# Designing an antibody against a DUF6966 domain-containing protein

The target, a DUF6966 domain-containing protein from Enterobacterales: MKSNIKVLLNKIIELLISCNESVWSKKLMYFREHLDSDYDHALSGIRSIFGGAGSFNDLILQNNGKMLREENNALNKLQDELYSLAKAENSTRNI

The starting antibody Fv, with heavy (H:) and light (L:) chains each numbered sequentially: VH: EVQLVESGGGLVQPGGSLRLSCAASGFTSSIALMHWVRQAPGKGLEWVSAILSLVGLTYYADSVKGRFTISRDNSKNTLYLQMNSLRAEDTAVYYCARNDGTDLNLWGPMDVWGQGTLVTVSS VL: DIQMTQSPSSLSASVGDRVTITCQASQDISNYLNWYQQKPGKAPKLLIYDATSLHTGVPSRFSGSGSGTDFTFTISSLQPEDIATYYCQQSVNIPRTFGQGTKVEIK

The two are predicted to dock like this:
């Protein structure tokens, strides 16, 4: 489970960096670095970015004001996968 | 240590197809752009295509869109270029190249190049 | 697309001469400008990245300067092994774009 979360984080970070999205890429790097040192803290942080206005779900990738359609489609798919893994991992660990 | 080796070039008729391979060794690309760059005889360098190594999004020069497909097999550490509907103007030496291997520097230079493979499109 | 324009297209100089090549971008590319050397029959080789930084193992006679749209590549004392074509390249955007190249020959 932890390794699958790392793989998803690395894919999302690559995509964000390729689109010059430094705020969110740095935040996800922080969670990635803490998956080994404080797993429950990192998981809680990952779950917390989904939801509400200004959340990770509201992010739209663009270049000079032009929406990046394929990049945003990839991001949305990866966001759904990451959320699903983080939610499933939380249920398992709260037993 | 770090090497890129192209293969699959040759002579093909207009309208034909060819698949190029680029075998990578001495590094494991994690977050980097991999590129195809071509050079027609006696001409300058022309960027052709790139792929994100993890996400797998692909990018193409307008001159090859819809005809060429870049792909990567991570289990073999190999980059591919499928070239369809080839034209005389596609005649070139094809190089694969990678961006600088640093994790945060996707927009760095092409620091490693292969030796190139010649594609000739002629009747 | 960002166009890269090199000048001159070719030059001849004597061993020991200072050689200067310029590169102009069609829009601001900050310092994301690289220089490559290509000898006949060989693949390109990175010399300078980020406009001014020397790649590992590159002789100190090679240098780069500039930012924004105007960039300069200099060989302080031309050597016989420097016969090659030199290319600038922007790495700020996809597609990557190269200058048309500058062929350097010895008189």
């Amino acid at each position: 489970m932890k390794s699958n979360i790392k793989v998803l984080l690395n894919k999302i970070i690559e995509l964000l960096i390729s689109c010059n999205e430094s705020v969110w890429s740095k935040k996800l790097m922080y969670f990635r670095e803490h998956l080994d040192s404080d797993y429950d803290h990192a998981l809680s942080g990952i779950r917390s970015i989904f939801g509400g206005a200004g959340s990770f779900n509201d992010l739209i990738l663009q270049n000079n004001g032009k929406m990046l359609r394929e990049e945003n489609n990839a991001l949305n798919k990866l966001q759904d996968e990451l959320y699903s893994l983080a939610k499933a991992e939380n249920s398992t660990r709260n037993i | 240590e770090v090497q890129l080796v192209e293969s699959g070039g040759g002579l093909v008729q207009p309208g034909g197809s060819l698949r190029l391979s680029c075998a990578a060794s001495g590094f494991t690309s994690s977050i980097a752009l991999m590129h195809w760059v071509r050079q027609a005889p006696g001409k300058g360098l022309e960027w052709v295509s790139a792929i994100l190594s993890l996400v797998g999004l692909t990018y193409y020069a307008d001159s090859v869109k819809g005809r060429f497909t870049i792909s990567r097999d991570n289990s073999k550490n190999t980059l591919y270029l499928q070239m369809n509907s080839l034209r005389a103007e596609d005649t070139a030496v094809y190089y694969c190249a990678r961006n600088d291997g640093t994790d945060l520097n996707l927009w760095g230079p092409m620091d490693v190049w292969g030796q190139g493979t010649l594609v000739t499109v002629s009747s | 697309d960002i166009q890269m324009t090199q000048s001159p297209s070719s030059l001849s100089a004597s061993v020991g001469d200072r050689v200067t090549i310029t590169c102009q971008a069609s829009q601001d590319i900050s310092n994301y400008l690289n220089w490559y050397q290509q000898k006949p029959g060989k693949a390109p080789k990175l010399l300078i990245y980020d406009a001014t930084s020397l790649h590992t193992g590159v002789p100190s006679r090679f240098s780069g300067s500039g930012s924004g749209t105007d960039f300069t590549f200099t060989i302080s004392s031309l050597q016989p092994e420097d016969i090659a074509t030199y290319y600038c390249q922007q790495s700020v955007n996809i597609p990557r774009t190269f200058g048309q190249g500058t062929k350097v020959e010895i008189k």

Every structure here, and every gain, loss or unchanged result, is computed rather than measured.

## CDR-H2 and CDR-H3 along the target helix

The first candidate combines H:L54V with H:L104H, and predicted affinity falls sharply. In the starting design, H:Leu54 lies against the target's Asn10, Lys11 and Glu14, with its backbone hydrogen-bonded to Glu14, while H:Leu104 rests on target Met29. Valine is shorter and histidine more polar, so either could weaken the packing, but the model cannot place this candidate reliably.

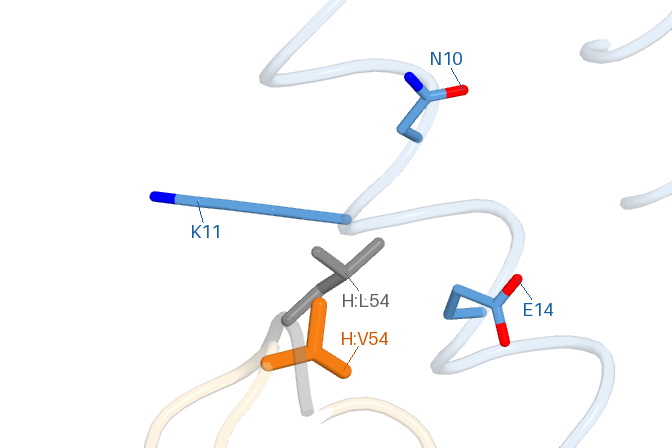
H:L54V beside target Asn10, Lys11 and Glu14, with the old side chain gray, the new one orange and target residues blue. The close-ups each come from a single predicted structure, whose polar contacts are dashed; a bond that most other predictions lack is treated as absent in the text.

Pairing H:V55L with H:D103G is predicted to destabilize the complex severely. H:Val55 fits against target Lys11, Glu14 and Leu15 and makes another backbone hydrogen bond to Glu14, whereas H:Asp103 only grazes Ile17 and Arg32. No dependable binding geometry emerges. Leucine may crowd a snug site, or glycine may loosen CDR-H3.

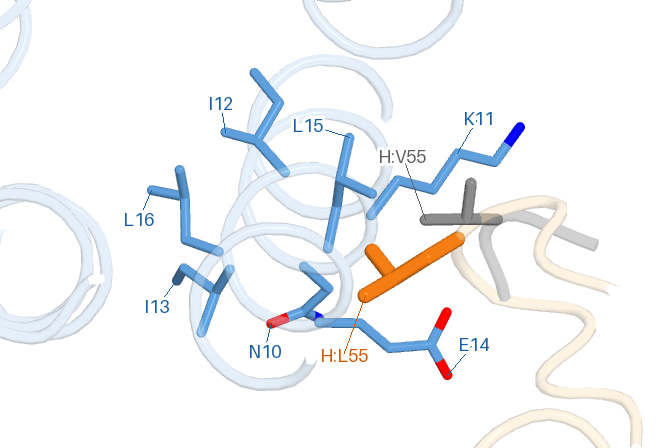
H:V55L overlaid on the earlier pose, with target residues Asn10 through Leu16.

With H:L52V and H:L57R, the modelled interface deteriorates badly. H:Leu52 normally covers target Glu14 and Ser18, and H:Leu57 leans on Glu71 and Ala74 in another helix. Arginine might seem a natural partner for Glu71, yet this pair leaves the antibody's position uncertain. The leucines may supply a fit that charge cannot replace.

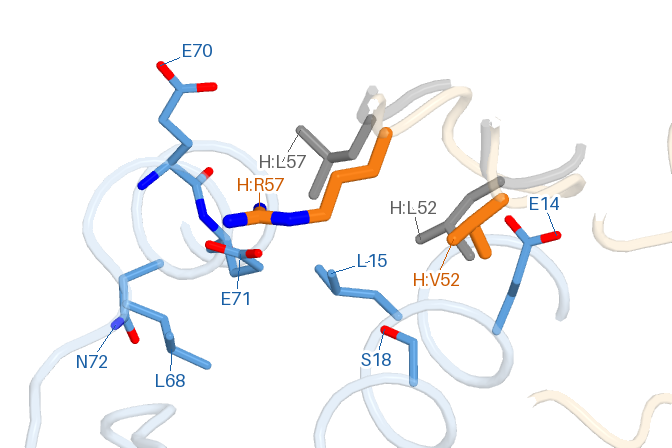
H:L52V and H:L57R overlaid on the earlier pose, near target Glu14, Ser18, Glu70 and Glu71.

H:L52N and H:L57F, at the same two positions, bring a large predicted loss, again without a trustworthy pose. Asparagine is close to leucine in size but polar, while phenylalanine is hydrophobic but broader and flat. Both shape and polarity may matter where CDR-H2 spans the two helices.

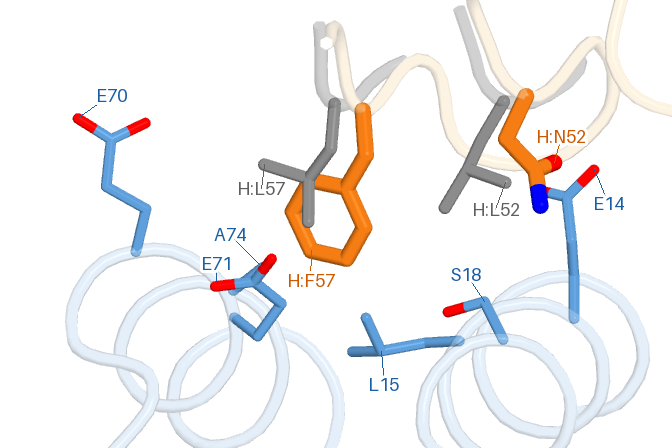
H:L52N and H:L57F overlaid on the earlier pose, near target Glu14, Ser18, Glu71 and Ala74.

Next come H:L52F and H:L106A, and predicted affinity drops steeply. H:Leu106 in CDR-H3 contacts target Glu14, Ile17 and Ser18, much the same patch as H:Leu52. Enlarging one leucine and trimming the other plausibly spoils their shared fit, though the model settles on no clear arrangement.

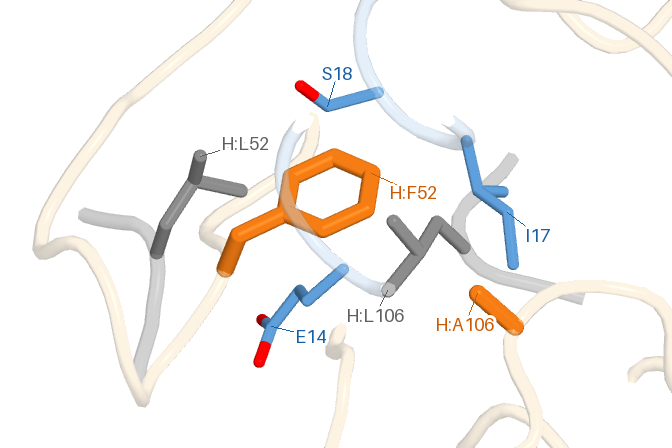
H:L52F and H:L106A with target Glu14, Ile17 and Ser18.

The combination of H:S53T and H:L104P is predicted to stabilize the complex substantially. H:Thr53 keeps the serine's backbone hydrogen bond to target Glu14 and adds one from its side chain. H:Pro104 gives up the leucine's contact with Met29 and just brushes Ile17. Elsewhere, H:Tyr59 settles against Glu71 and H:Leu106 loses contact with Glu14.

Threonine's branch may hold its hydroxyl toward the carboxylate, and proline may stiffen CDR-H3, but their contributions cannot be separated. Both carry forward in what becomes the current lead.

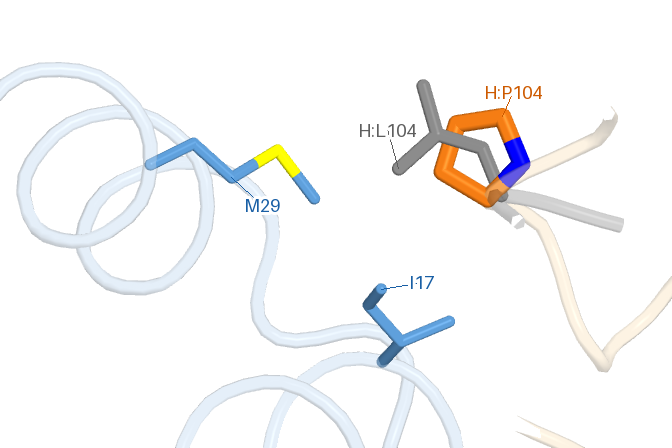
H:L104P with target Ile17 and Met29.

On this background, H:L106N with H:W107R produces a large predicted loss. In the current lead, H:Leu106 sits on target Ile17 and Ser18, while H:Trp107 spreads over Ser18, Cys19 and Asn20 and hydrogen-bonds to the Ser18 backbone. The candidate's placement is unresolved, perhaps because two polar side chains cannot replace that broad hydrophobic cover at the helix end.

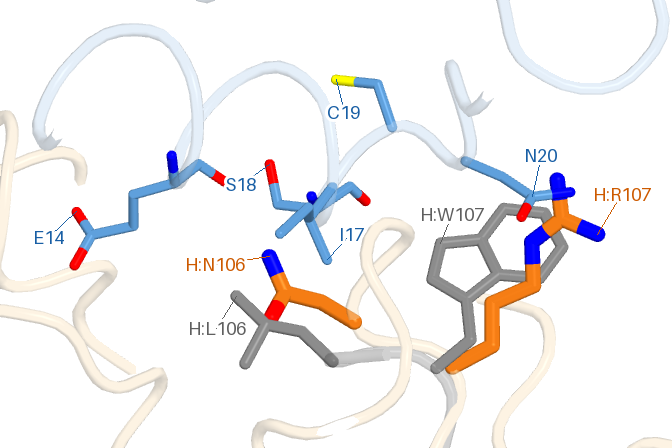
H:L106N and H:W107R overlaid on the earlier pose, near target Ile17, Ser18, Cys19 and Asn20.

## CDR-H1, CDR-H3 and the light-chain edge

With H:A32S and L:I94N, the modelled interface improves. H:Ser32 makes the same backbone hydrogen bond to target Glu14 as the alanine did, and neither residue at L:94 touches the target consistently. The contacts therefore do not explain the gain, although an indirect effect on loop shape is possible. This candidate becomes the current lead, keeping both mutations.

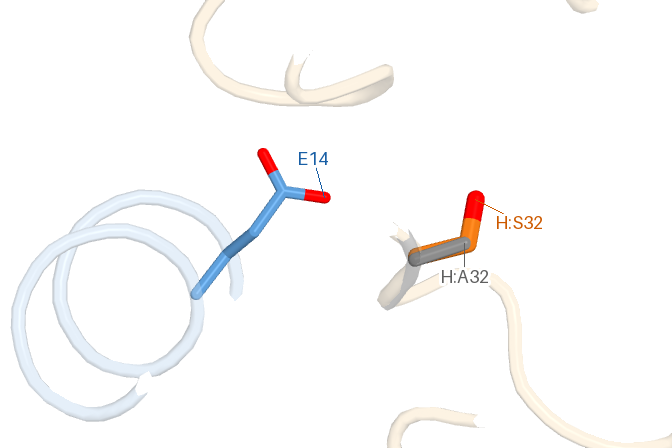
H:A32S beside target Glu14.

Adding H:G101L and L:V92Y makes predicted affinity fall. H:Leu101 presses on target Ile17, which the glycine scarcely reached. L:Tyr92 retains the valine's backbone hydrogen bond to Asn63 and adds packing and hydrogen bonds at Asn63 and Asn64. H:Pro104 also gains contacts with Ile17, Lys26 and Met29.

However, H:Ile31 loses target Ile13, and H:Val55 no longer nestles against Glu14 and Leu15. The added bulk may shift the antibody, trading central contacts for peripheral ones.

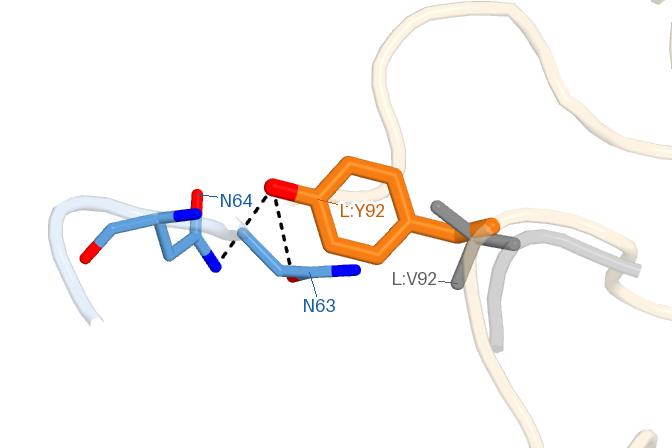
L:V92Y with target Asn63 and Asn64.

H:S30D together with H:G101L is predicted to destabilize the complex. H:Ser30 skims target Asn10 and Glu14, and the aspartate skims only Glu14, an unpromising neighbor for another negative charge. H:Leu101 reaches Ile17 and Ser18. The same gains at H:Pro104 and losses at H:Ile31 and H:Val55 recur, suggesting that the shared leucine drives the rearrangement.

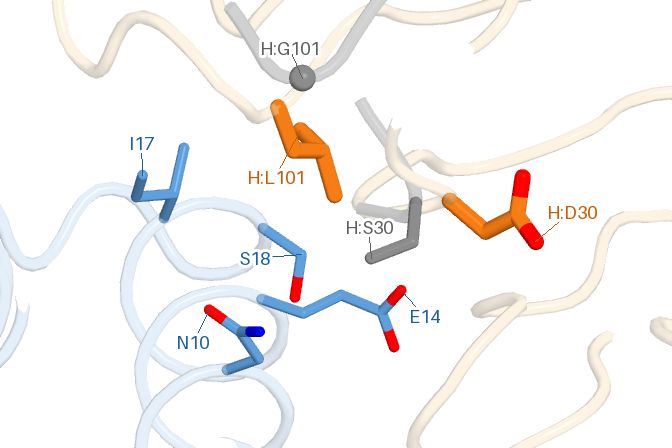
H:S30D and H:G101L with target Asn10, Glu14, Ile17 and Ser18.

A candidate carrying H:I31V and L:V92Y also gives a predicted loss. The shorter H:Val31 keeps target Glu14 but exchanges Ile13 for Asn10. L:Tyr92 lies against Asn63 and hydrogen-bonds to Asn20 and Asn64. Despite a few gains elsewhere, H:Val55 loses Leu15, H:Leu57 loses Glu70 and H:Leu106 loses Ile17. New polar contacts at the edge apparently do not repay the disturbed hydrophobic packing.

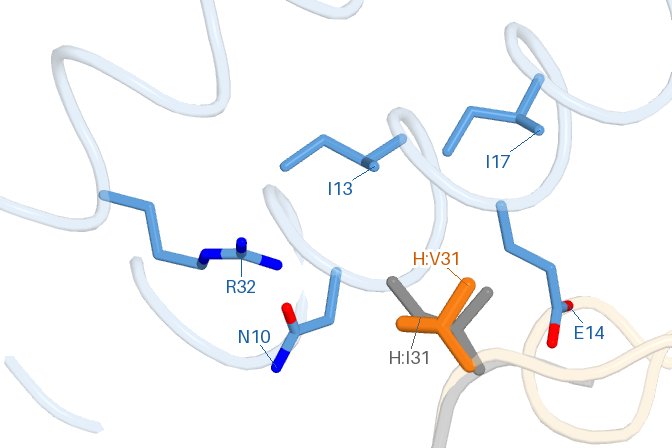
H:I31V with target Asn10, Ile13, Glu14, Ile17 and Arg32.

When H:I31V joins H:G101L, the modelled interface deteriorates sharply. H:Val31 now holds only target Glu14, while H:Leu101 meets Ile17 and Ser18. L:Asn93 picks up Asn63, but H:Ser32 loses its hydrogen bond to Glu14, H:Val55 loses Leu15 and H:Leu57 loses Ala74. Glycine at H:101 may be useful because it leaves room for the other loops to seat.

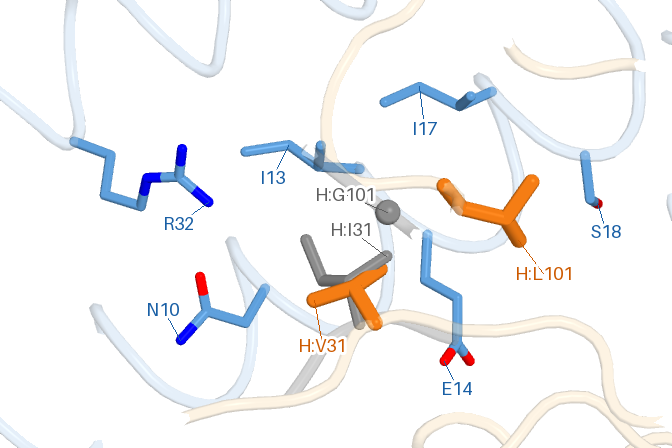
H:I31V and H:G101L near target Ile13, Glu14, Ile17 and Ser18.

## CDR-H3 at the end of the helix

H:L106N and H:W107R return, now on the current lead, and predicted affinity falls a long way. H:Leu106 had both packing on the helix and a backbone-to-backbone hydrogen bond with target Ile17, but asparagine keeps only a faint touch there. H:Arg107 preserves the tryptophan's Ser18 hydrogen bond and its contacts with Cys19 and Asn20, while losing Asn63.

H:Leu52 and H:Pro104 gain contacts, but H:Ser32 and H:Val55 lose some around target Glu14. Retaining one hydrogen bond seems insufficient when the surrounding packing loosens.

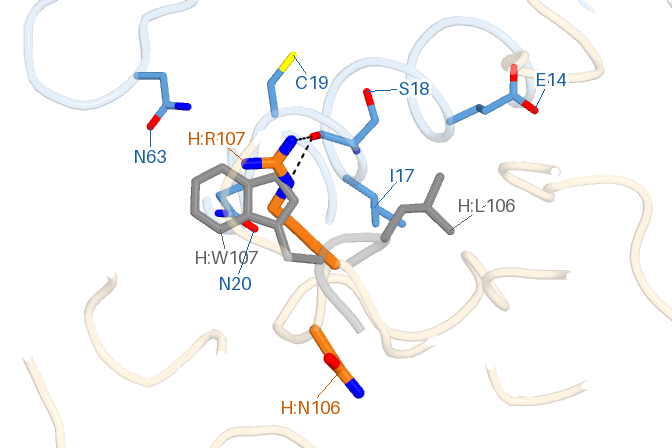
H:L106N and H:W107R near target Ile17, Ser18, Cys19, Asn20 and Asn63.

With H:L106S alongside H:W107R, the result is a predicted loss, though a smaller one. Serine likewise hardly reaches target Ile17, and the arginine keeps only Asn20. Once more H:Ser32 loses its bond to Glu14 and H:Val55 leaves Leu15. Lost hydrophobic cover could account for the decline, but the contacts do not show why serine fares better than asparagine.

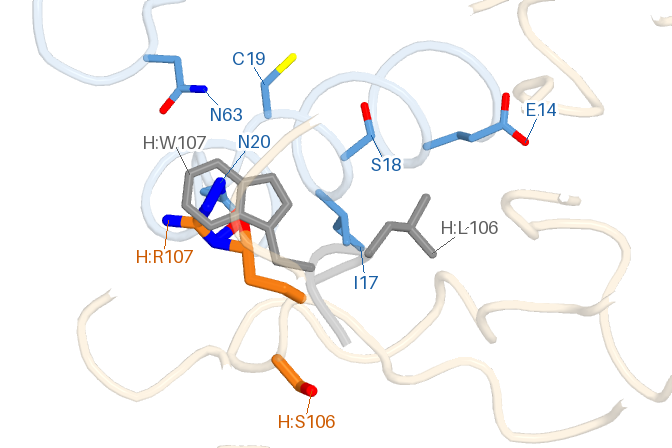
H:L106S and H:W107R near target Ile17, Ser18, Cys19, Asn20 and Asn63.

## Around Glu14 and the neighboring surfaces

H:L52P plus H:L57E is predicted to destabilize the complex greatly. Proline replaces the leucine over target Glu14 and Ser18 and could distort CDR-H2. Glutamate puts a negative charge where H:Leu57 meets Glu70, Glu71 and Ala74, inviting repulsion. Both explanations remain tentative, since no convincing bound structure results.

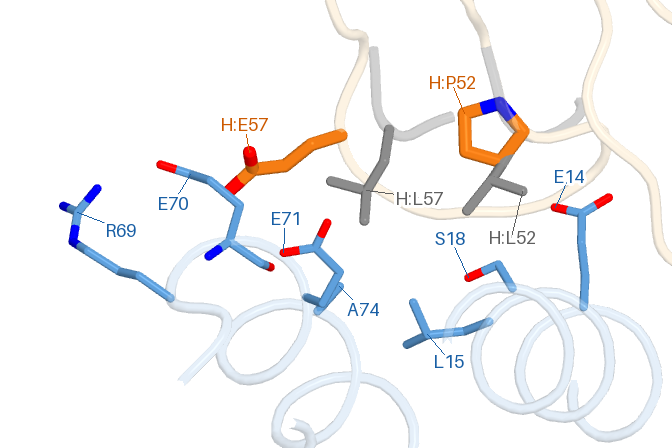
H:L52P and H:L57E overlaid on the earlier pose, near target Glu14, Ser18, Glu70, Glu71 and Ala74.

For H:I31M with L:Y32F, the predicted loss is large. Methionine keeps the isoleucine's contacts with target Ile13 and Glu14 and adds Asn10. L:Phe32 still touches Asn20 but lacks the hydroxyl that hydrogen-bonded to it. H:Trp107 moves from Asn20 toward Ile17, and H:Leu106 loses its packing against Ile17 and Ser18. The tyrosine's bond may help position CDR-H3, although methionine could also be responsible.

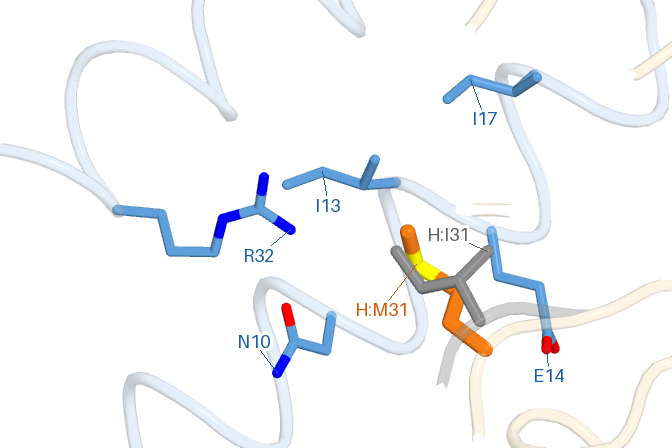
H:I31M with target Asn10, Ile13, Glu14, Ile17 and Arg32.

Introducing H:L54E and H:L106Q sends predicted affinity steeply down. Glutamate at H:54 might pair with target Lys11, but it would also sit close to Glu14. Glutamine brings a polar amide to the spot where H:Leu106 covers Ile17. The model finds no reliable docking, consistent with a preference for hydrophobic side chains at one or both sites.

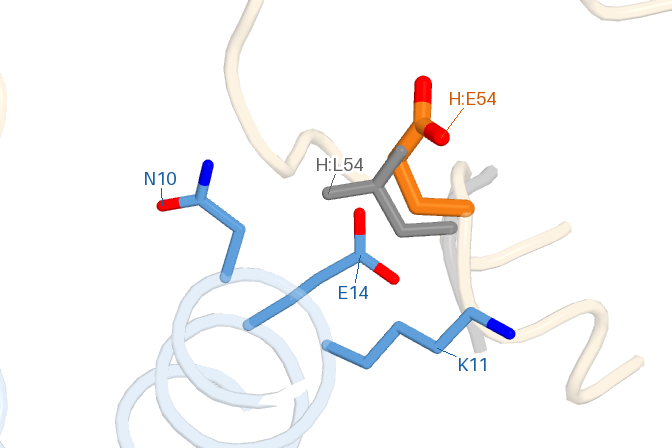
H:L54E overlaid on the earlier pose, with target Asn10, Lys11 and Glu14.

With H:S32G and H:L52W, the modelled interface deteriorates severely, and the antibody's orientation is again unclear. Glycine could still offer H:Ser32's backbone hydrogen bond to target Glu14, but from a more flexible loop. Tryptophan is probably too bulky for the space H:Leu52 fills over Glu14 and Ser18.

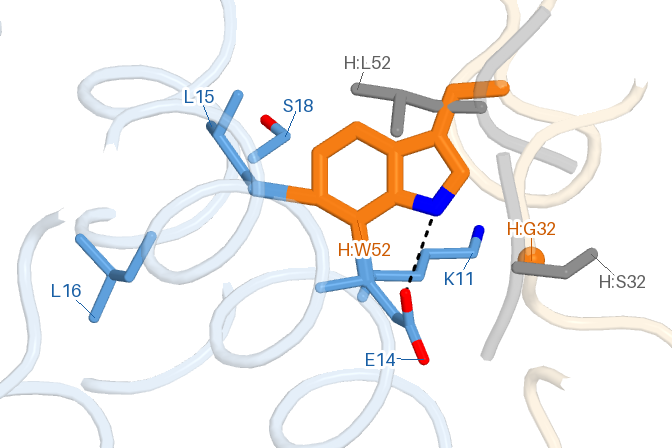
H:S32G and H:L52W near target Lys11, Glu14, Leu15 and Ser18.

## The interface as a whole

The best design overall carries H:A32S, H:S53T, H:L104P and L:I94N. Its interface is modelled with confidence, and its predicted affinity is far above that of the starting antibody.

Its sequence: VH: EVQLVESGGGLVQPGGSLRLSCAASGFTSSISLMHWVRQAPGKGLEWVSAILTLVGLTYYADSVKGRFTISRDNSKNTLYLQMNSLRAEDTAVYYCARNDGTDPNLWGPMDVWGQGTLVTVSS VL: DIQMTQSPSSLSASVGDRVTITCQASQDISNYLNWYQQKPGKAPKLLIYDATSLHTGVPSRFSGSGSGTDFTFTISSLQPEDIATYYCQQSVNNPRTFGQGTKVEIK

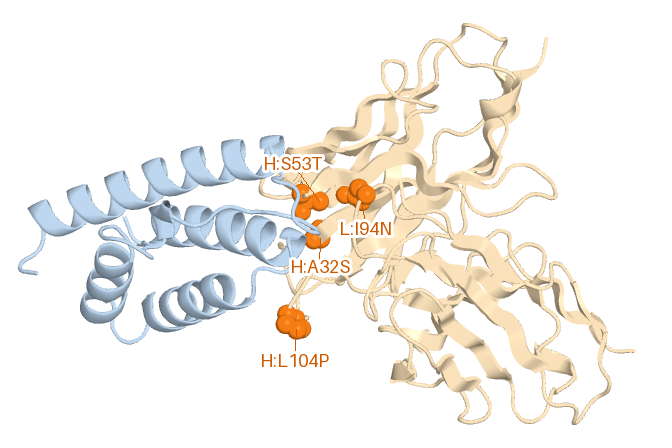
The final complex, with the target pale blue, the antibody pale orange and side chains that differ from the start shown as orange spheres.

Because mutations came in pairs, preferences at single positions are inferences. The predictions favor a binder that surrounds target Glu14 with hydrogen bonds, from the backbones of H:Ser32, H:Leu54 and H:Val55 and the hydroxyl of H:Thr53. Around these they favor closely fitted aliphatic side chains: H:Ile31 at Ile13, H:Leu52 at Ser18, H:Leu54 at Asn10 and Lys11, and H:Val55 at Leu15. H:Leu57 and H:Tyr59 engage the second helix around Glu71, with the tyrosine supplying a hydrogen bond.

At the end of the first helix, the models prefer H:Leu106 over target Ile17 and Ser18, and the broad ring of H:Trp107 across Cys19, Asn20 and Asn63. Polar groups belong at the rim, where H:Asn105 and L:Tyr32 hydrogen-bond to Asn20 and the backbone of L:Val92 bonds to Asn63. Proline at H:104 suits this arrangement.

The predictions discourage resizing H:Leu52, making the interface leucines polar or charged, and adding bulk at H:101 or L:92. Extra contacts at the edge are not favored when they cost the close fit along the helix that carries Glu14.